Student: The target is a DksA/TraR C4-type zinc finger domain protein, and its site spans helices and a connecting loop.

Target: MARDLAVSTLERFRKRLEEEQVRLGEIIRDIEAEREEVRLTETSSDRSPDPNTAEGGSLAFEMEKELSLWQNTQDILAMVEESLSRIDEGTYGKCEVCGGSIPVARLDALPYTKLCVDCAASRR

Starting nanobody: QVQLQESGGGLVQAGGSLRLSCAASGNISSEDELGWYRQAPGKEREFVAGIAGDITWYADSVKGRFTISRDNAKNTVYLQMNSLKPEDTAVYYCAAILVLDEYTYWGQGTQVTVSS

Here is the predicted structure of the unmutated complex.
Amino acid sequence: MARDLAVSTLERFRKRLEEEQVRLGEIIRDIEAEREEVRLTETSSDRSPDPNTAEGGSLAFEMEKELSLWQNTQDILAMVEESLSRIDEGTYGKCEVCGGSIPVARLDALPYTKLCVDCAASRR
Amino acid sequence: QVQLQESGGGLVQAGGSLRLSCAASGNISSEDELGWYRQAPGKEREFVAGIAGDITWYADSVKGRFTISRDNAKNTVYLQMNSLKPEDTAVYYCAAILVLDEYTYWGQGTQVTVSS
């Protein structure tokens, strides 16, 4: 049976995850603020970028990159929040597939992981 | 897509050393997990060593003898194997586990044979 992590170890990971939650939230808010500013500018000018022009194509590419960053950041934030929930529930550090312990070094490297080394390797 | 190619396997006498390399192509960041696994005939694939960022971890059976390292400029991970034993004989596989995808990518494997 997997052993529970010490309380001090759990609080170290909780603090680290909470700091990450704040950082990721700031990234998301910055992206959303930039997109709202662009939307208001487009509405005010009564023009939309034409992706078939050099200017419009460059802007469309940057908007696509920003959407990808927004989505990736949202995905990571969800993993952070789930990890915090697992700390509250007492399941953090236990593999969700086999119930075995996740090495502390692995959690230090990958604090969002829910899988031990063997179960991670068995995924296809 | 990620592709992995192992190299550096071969025949070596017990007590000897060997260095494996795994070249990765595709979109891998320094925060993604790279690792080595091995499979002896008739046995299940087992974990050997892992690295993500600057942090490493090892199976108990290889601690102190094997060292995993990474060269981000070359997108290559290495396994330095010292004090080799016949029980280390296996096909060694490089693996990549991407943080966002949660998928595991595998190389084709390289044979390591340790003779007594």

Tutor: Every structure and binding effect here is computed, not measured. Numbering is sequential along each chain, and substitutions are always in the binder. Each round is compared with the parent sequence, the best design so far.

Student: In CDR3, Y103 rests against target R124, and T104 hydrogen-bonds to target A120's backbone. Gain, loss or no change from Y103->D + T104->Y?

Tutor: A large predicted loss, with no reliable pose. Removing those contacts or adding bulk at 104 could be responsible.

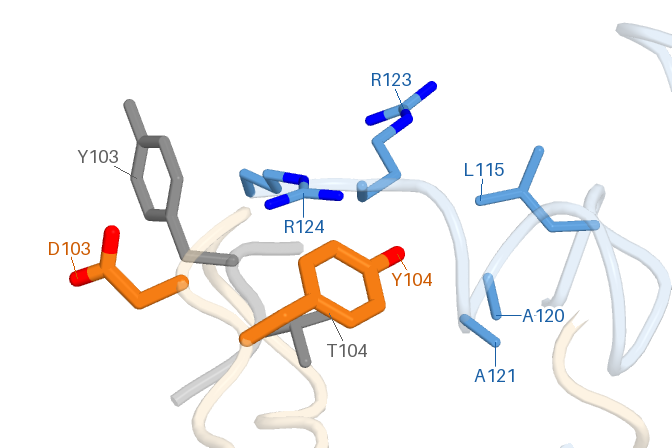
Y103->D + T104->Y near target A120 and R124, with old side chains gray, new ones orange and target residues blue. Only one of the repeated predictions is pictured each time, with dashes for its possible hydrogen bonds; a bond that most other predictions lack is treated as absent in the text.

Student: E33 in CDR1 forms a salt bridge with target R106 and touches L110; V99 in CDR3 meets target Y112. How would you classify E33->W + V99->F?

Tutor: Strongly affinity-reducing, by prediction. No convincing complex emerges, plausibly because tryptophan cannot replace the charge pair.

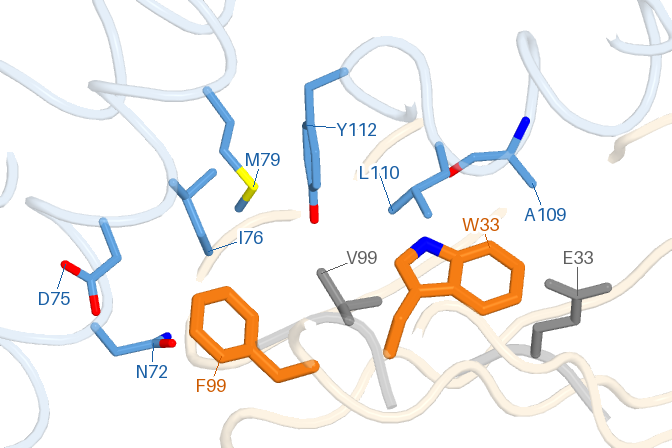
E33->W + V99->F near target L110 and Y112.

Student: Suppose V99->E + E102->S replaces that valine and a CDR3 glutamate grazing target R123. What happens?

Tutor: Predicted binding increases, making this the parent sequence. E99 hydrogen-bonds to target T113 and the K114 backbone, and S102 to target R123, although binder L100 loses contact with target N72. The new polar bonds probably outweigh that loss.

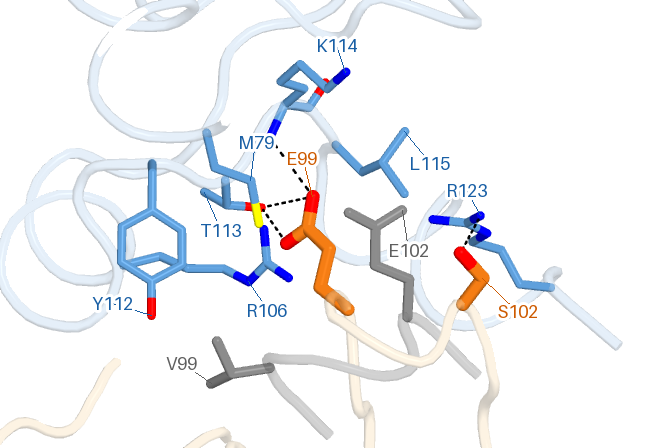
V99->E + E102->S near target T113, K114 and R123, with the old binder overlaid on the new pose.

Student: In CDR2, A52 touches target L110, and W57 lies across target A105, R106 and A109. What is the effect of A52->W + W57->Q?

Tutor: Very unfavourable in the model, leaving no dependable pose. Tryptophan may crowd target L110, while glutamine gives up a broad aromatic surface.

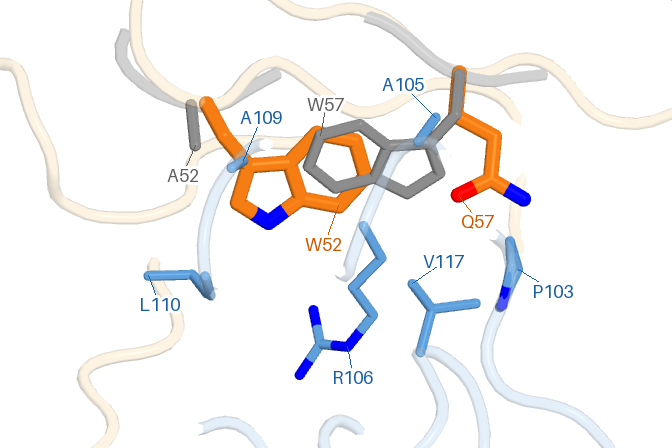
A52->W + W57->Q near target A105, R106, A109 and L110.

Student: D101 in CDR3 has no stable contact; T104 bonds to target A120's backbone and touches A121. Does D101->R + T104->V affect binding?

Tutor: It seems to: predicted binding improves, and both are carried forward. V104 sits against target A121 and R123, while R101 has no steady partner. Nonpolar packing may help, but the two effects cannot be separated.

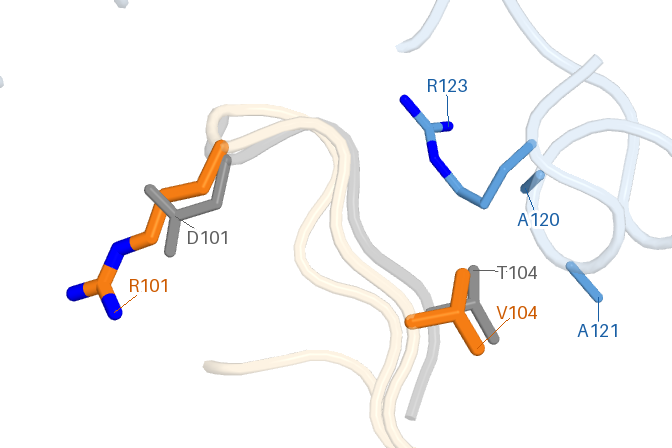
D101->R + T104->V near target A120, A121 and R123.

Student: E33 pairs with target R106, and Y103 now only brushes target R123. Gain, loss or no change from E33->Y + Y103->A?

Tutor: A large computed loss. The binder cannot be placed reliably, perhaps because neutral tyrosine breaks the salt bridge.

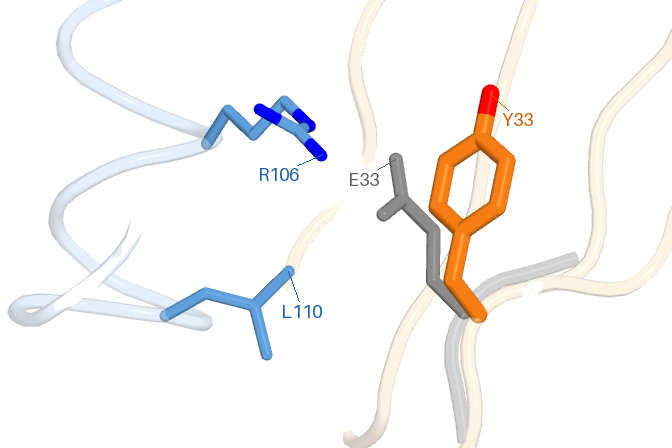
E33->Y near target R106 and L110, overlaid on the earlier design's pose.

Student: Starting from those same contacts, how would you classify E33->P + Y103->H?

Tutor: Sharply affinity-reducing in the prediction, with no trustworthy pose. Proline removes the charge and may also distort CDR1.

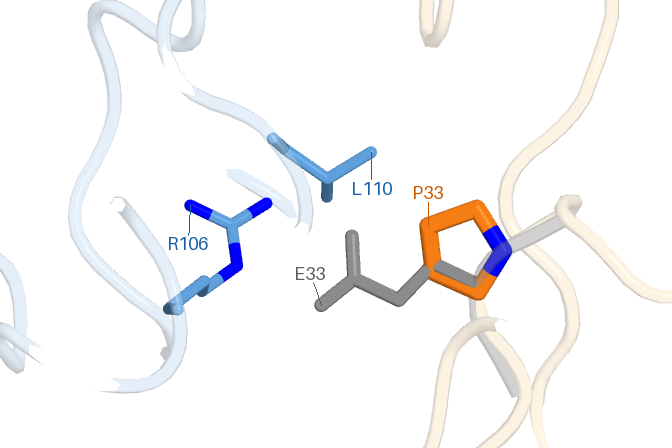
E33->P near target R106 and L110, overlaid on the earlier design's pose.

Student: In CDR3, I97 touches target A120, and L100 lies against target D75, I76 and M79. What happens with I97->V + L100->S?

Tutor: Predicted binding stays about the same, and the parent sequence stands. V97 still reaches target A120, while S100 only skims its helix, suggesting that leucine's packing is dispensable.

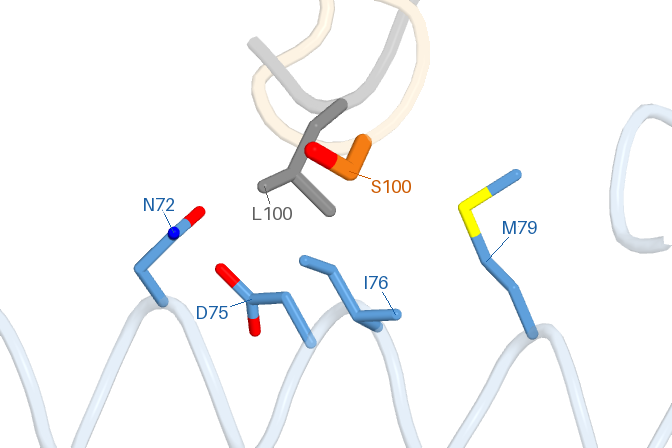
L100->S near target N72, D75, I76 and M79.

Student: S102 hydrogen-bonds to target R123, and V104 contacts target A121 and R123. Characterise the effect of S102->N + V104->D.

Tutor: Unfavourable: modelled binding suffers. N102 keeps the hydrogen bond, but D104 makes only glancing contacts, so lost packing is the likelier cause.

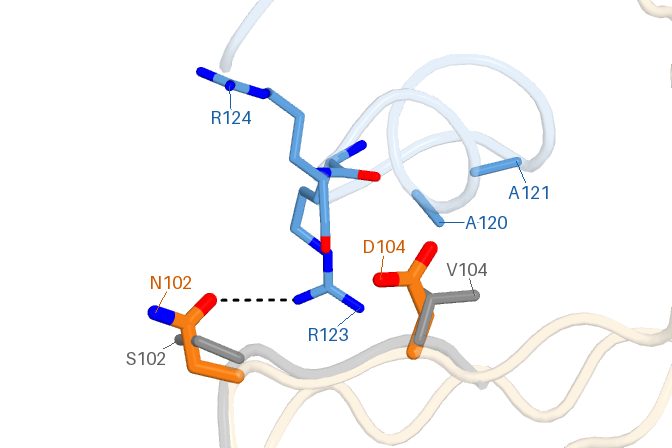
S102->N + V104->D near target A121 and R123.

Student: I55 in CDR2 covers target A105, D108 and A109, and V104 sits as before. Does I55->A + V104->E affect binding?

Tutor: It seems to: predicted binding weakens greatly. A55 scarcely reaches the helix, whereas E104 keeps its packing and hydrogen-bonds to target R123's backbone. That suggests the missing isoleucine matters, though the new charge may also cost something.

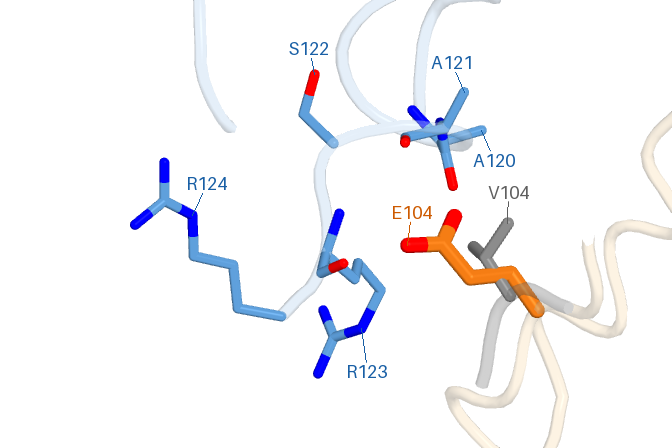
V104->E near target A121 and R123.

Student: E33 pairs with target R106, and S102 bonds to target R123. Gain, loss or no change from E33->Q + S102->K?

Tutor: A large predicted loss, without a credible pose. Glutamine keeps glutamate's shape, hinting that charge matters, but lysine might also repel target R123.

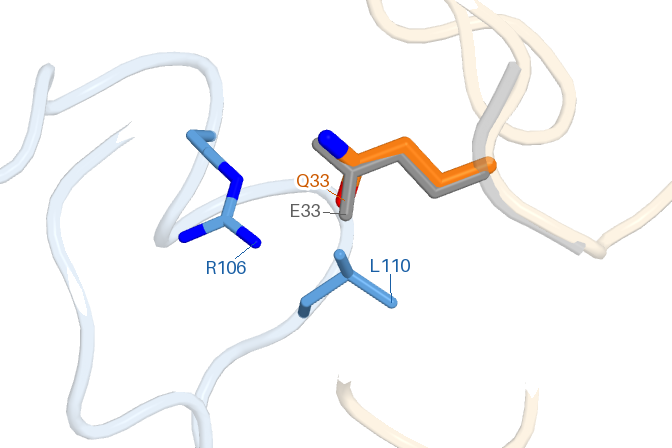
E33->Q near target R106 and L110, overlaid on the earlier design's pose.

Student: How would you classify E33->W + V104->F, replacing that salt-bridging glutamate and the valine against target A121 and R123?

Tutor: Strongly affinity-reducing, as computed. No reliable arrangement appears; the missing salt bridge and crowding at 104 are both plausible causes.

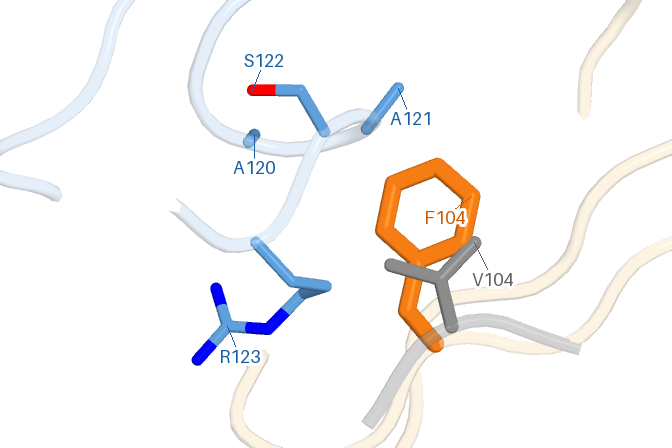
V104->F near target A121 and R123, overlaid on the earlier design's pose.

Student: W57 spans target A105, R106 and A109, while Y103 grazes target R123. What happens with W57->F + Y103->F?

Tutor: Expected binding decreases. Both rings keep those contacts and F57 adds target V117, but binder I55 loses target A105. The smaller ring may shift CDR2, though the contacts explain this only weakly.

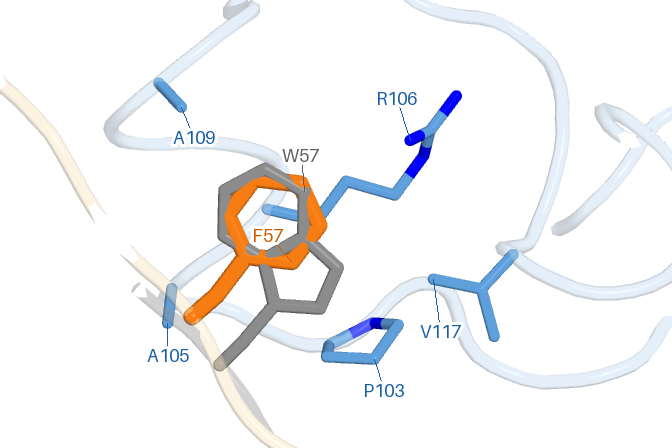
W57->F near target A105, R106, A109 and V117.

Student: I97 touches target A120, and S102 bonds to target R123. Characterise the effect of I97->F + S102->W.

Tutor: Very unfavourable for predicted binding. F97 adds target A121, but W102 loses the hydrogen bond and merely brushes target R124. Binder E99 also loses its bonds to target T113 and K114, suggesting that the bulk displaces CDR3.

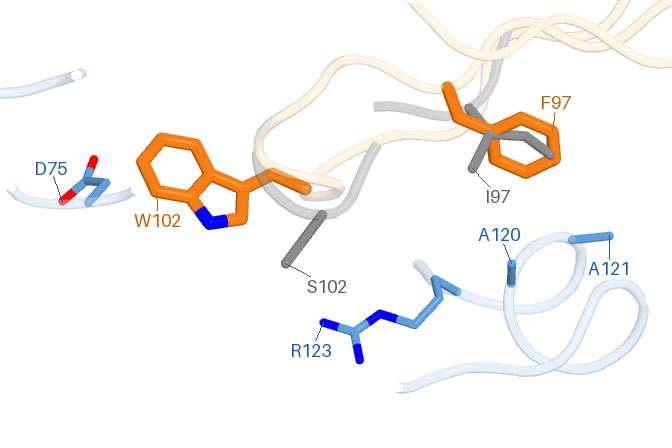
I97->F + S102->W near target A120, A121 and R123.

Student: G53 in CDR2 has no lasting contact, and L100 rests on target D75, I76 and M79. Does G53->S + L100->Q affect binding?

Tutor: It seems to: modelled binding improves, giving a new parent sequence. Q100 hydrogen-bonds to target N72 while staying against D75 and I76. A long polar side chain probably suits this partly polar helix, though S53, with no steady contact, could help indirectly.

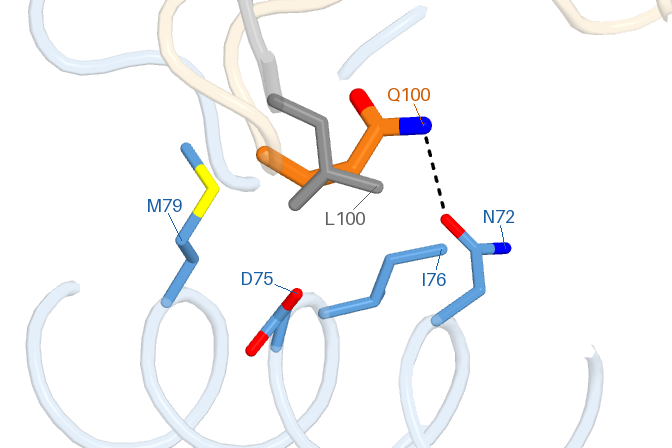
L100->Q near target N72, D75, I76 and M79.

Student: R101 now skims target S68 and N72, and V104 touches target A121. Gain, loss or no change from R101->H + V104->Y?

Tutor: A large predicted loss, with no dependable pose. Tyrosine may be too big here, consistent with the other aromatics at 104, though none appears alone.

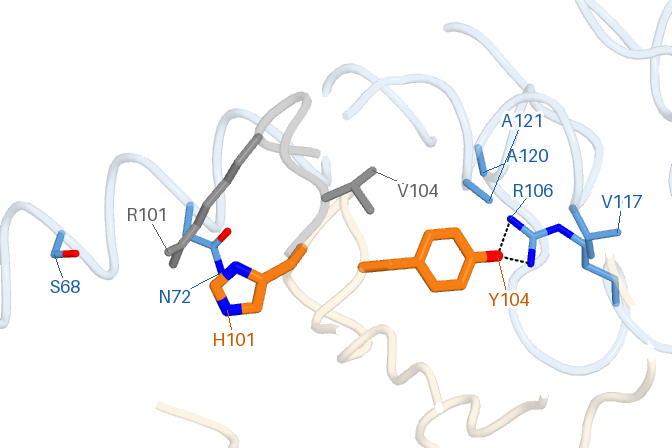
R101->H + V104->Y near target S68, N72 and A121.

Student: Which design is best overall?

Tutor: The one carrying G53->S + V99->E + L100->Q + D101->R + E102->S + T104->V. It is predicted to bind far better than the start, with moderate confidence in its interface.

Final nanobody: QVQLQESGGGLVQAGGSLRLSCAASGNISSEDELGWYRQAPGKEREFVAGIASDITWYADSVKGRFTISRDNAKNTVYLQMNSLKPEDTAVYYCAAILEQRSYVYWGQGTQVTVSS

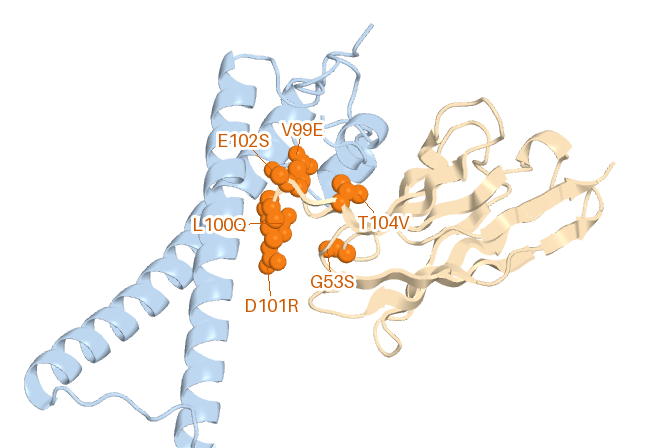
The final complex, with the target pale blue, the binder pale orange and side chains differing from the start as orange spheres.

Student: What does this target want from a binder?

Tutor: The predictions favour glutamates at binder positions 33 and 99. Both form salt bridges with target R106 in the final model, and E99 also bonds to the target loop at T113 and K114. They favour neutral hydrogen-bonding side chains at 100 and 102: glutamine for target N72, and serine, which reaches target R123 in earlier models.

Nonpolar packing surrounds these bonds. Binder A52, I55 and W57 cover the target from A105 to L110, while I97, V104 and framework Y37, F47 and W106 meet target V117, A120 and A121.

The predictions argue against replacing E33, shrinking I55 or W57, putting aromatics at 52, 97, 102 or 104, or putting acids at 104. Because the substitutions come in pairs, each preference remains an inference.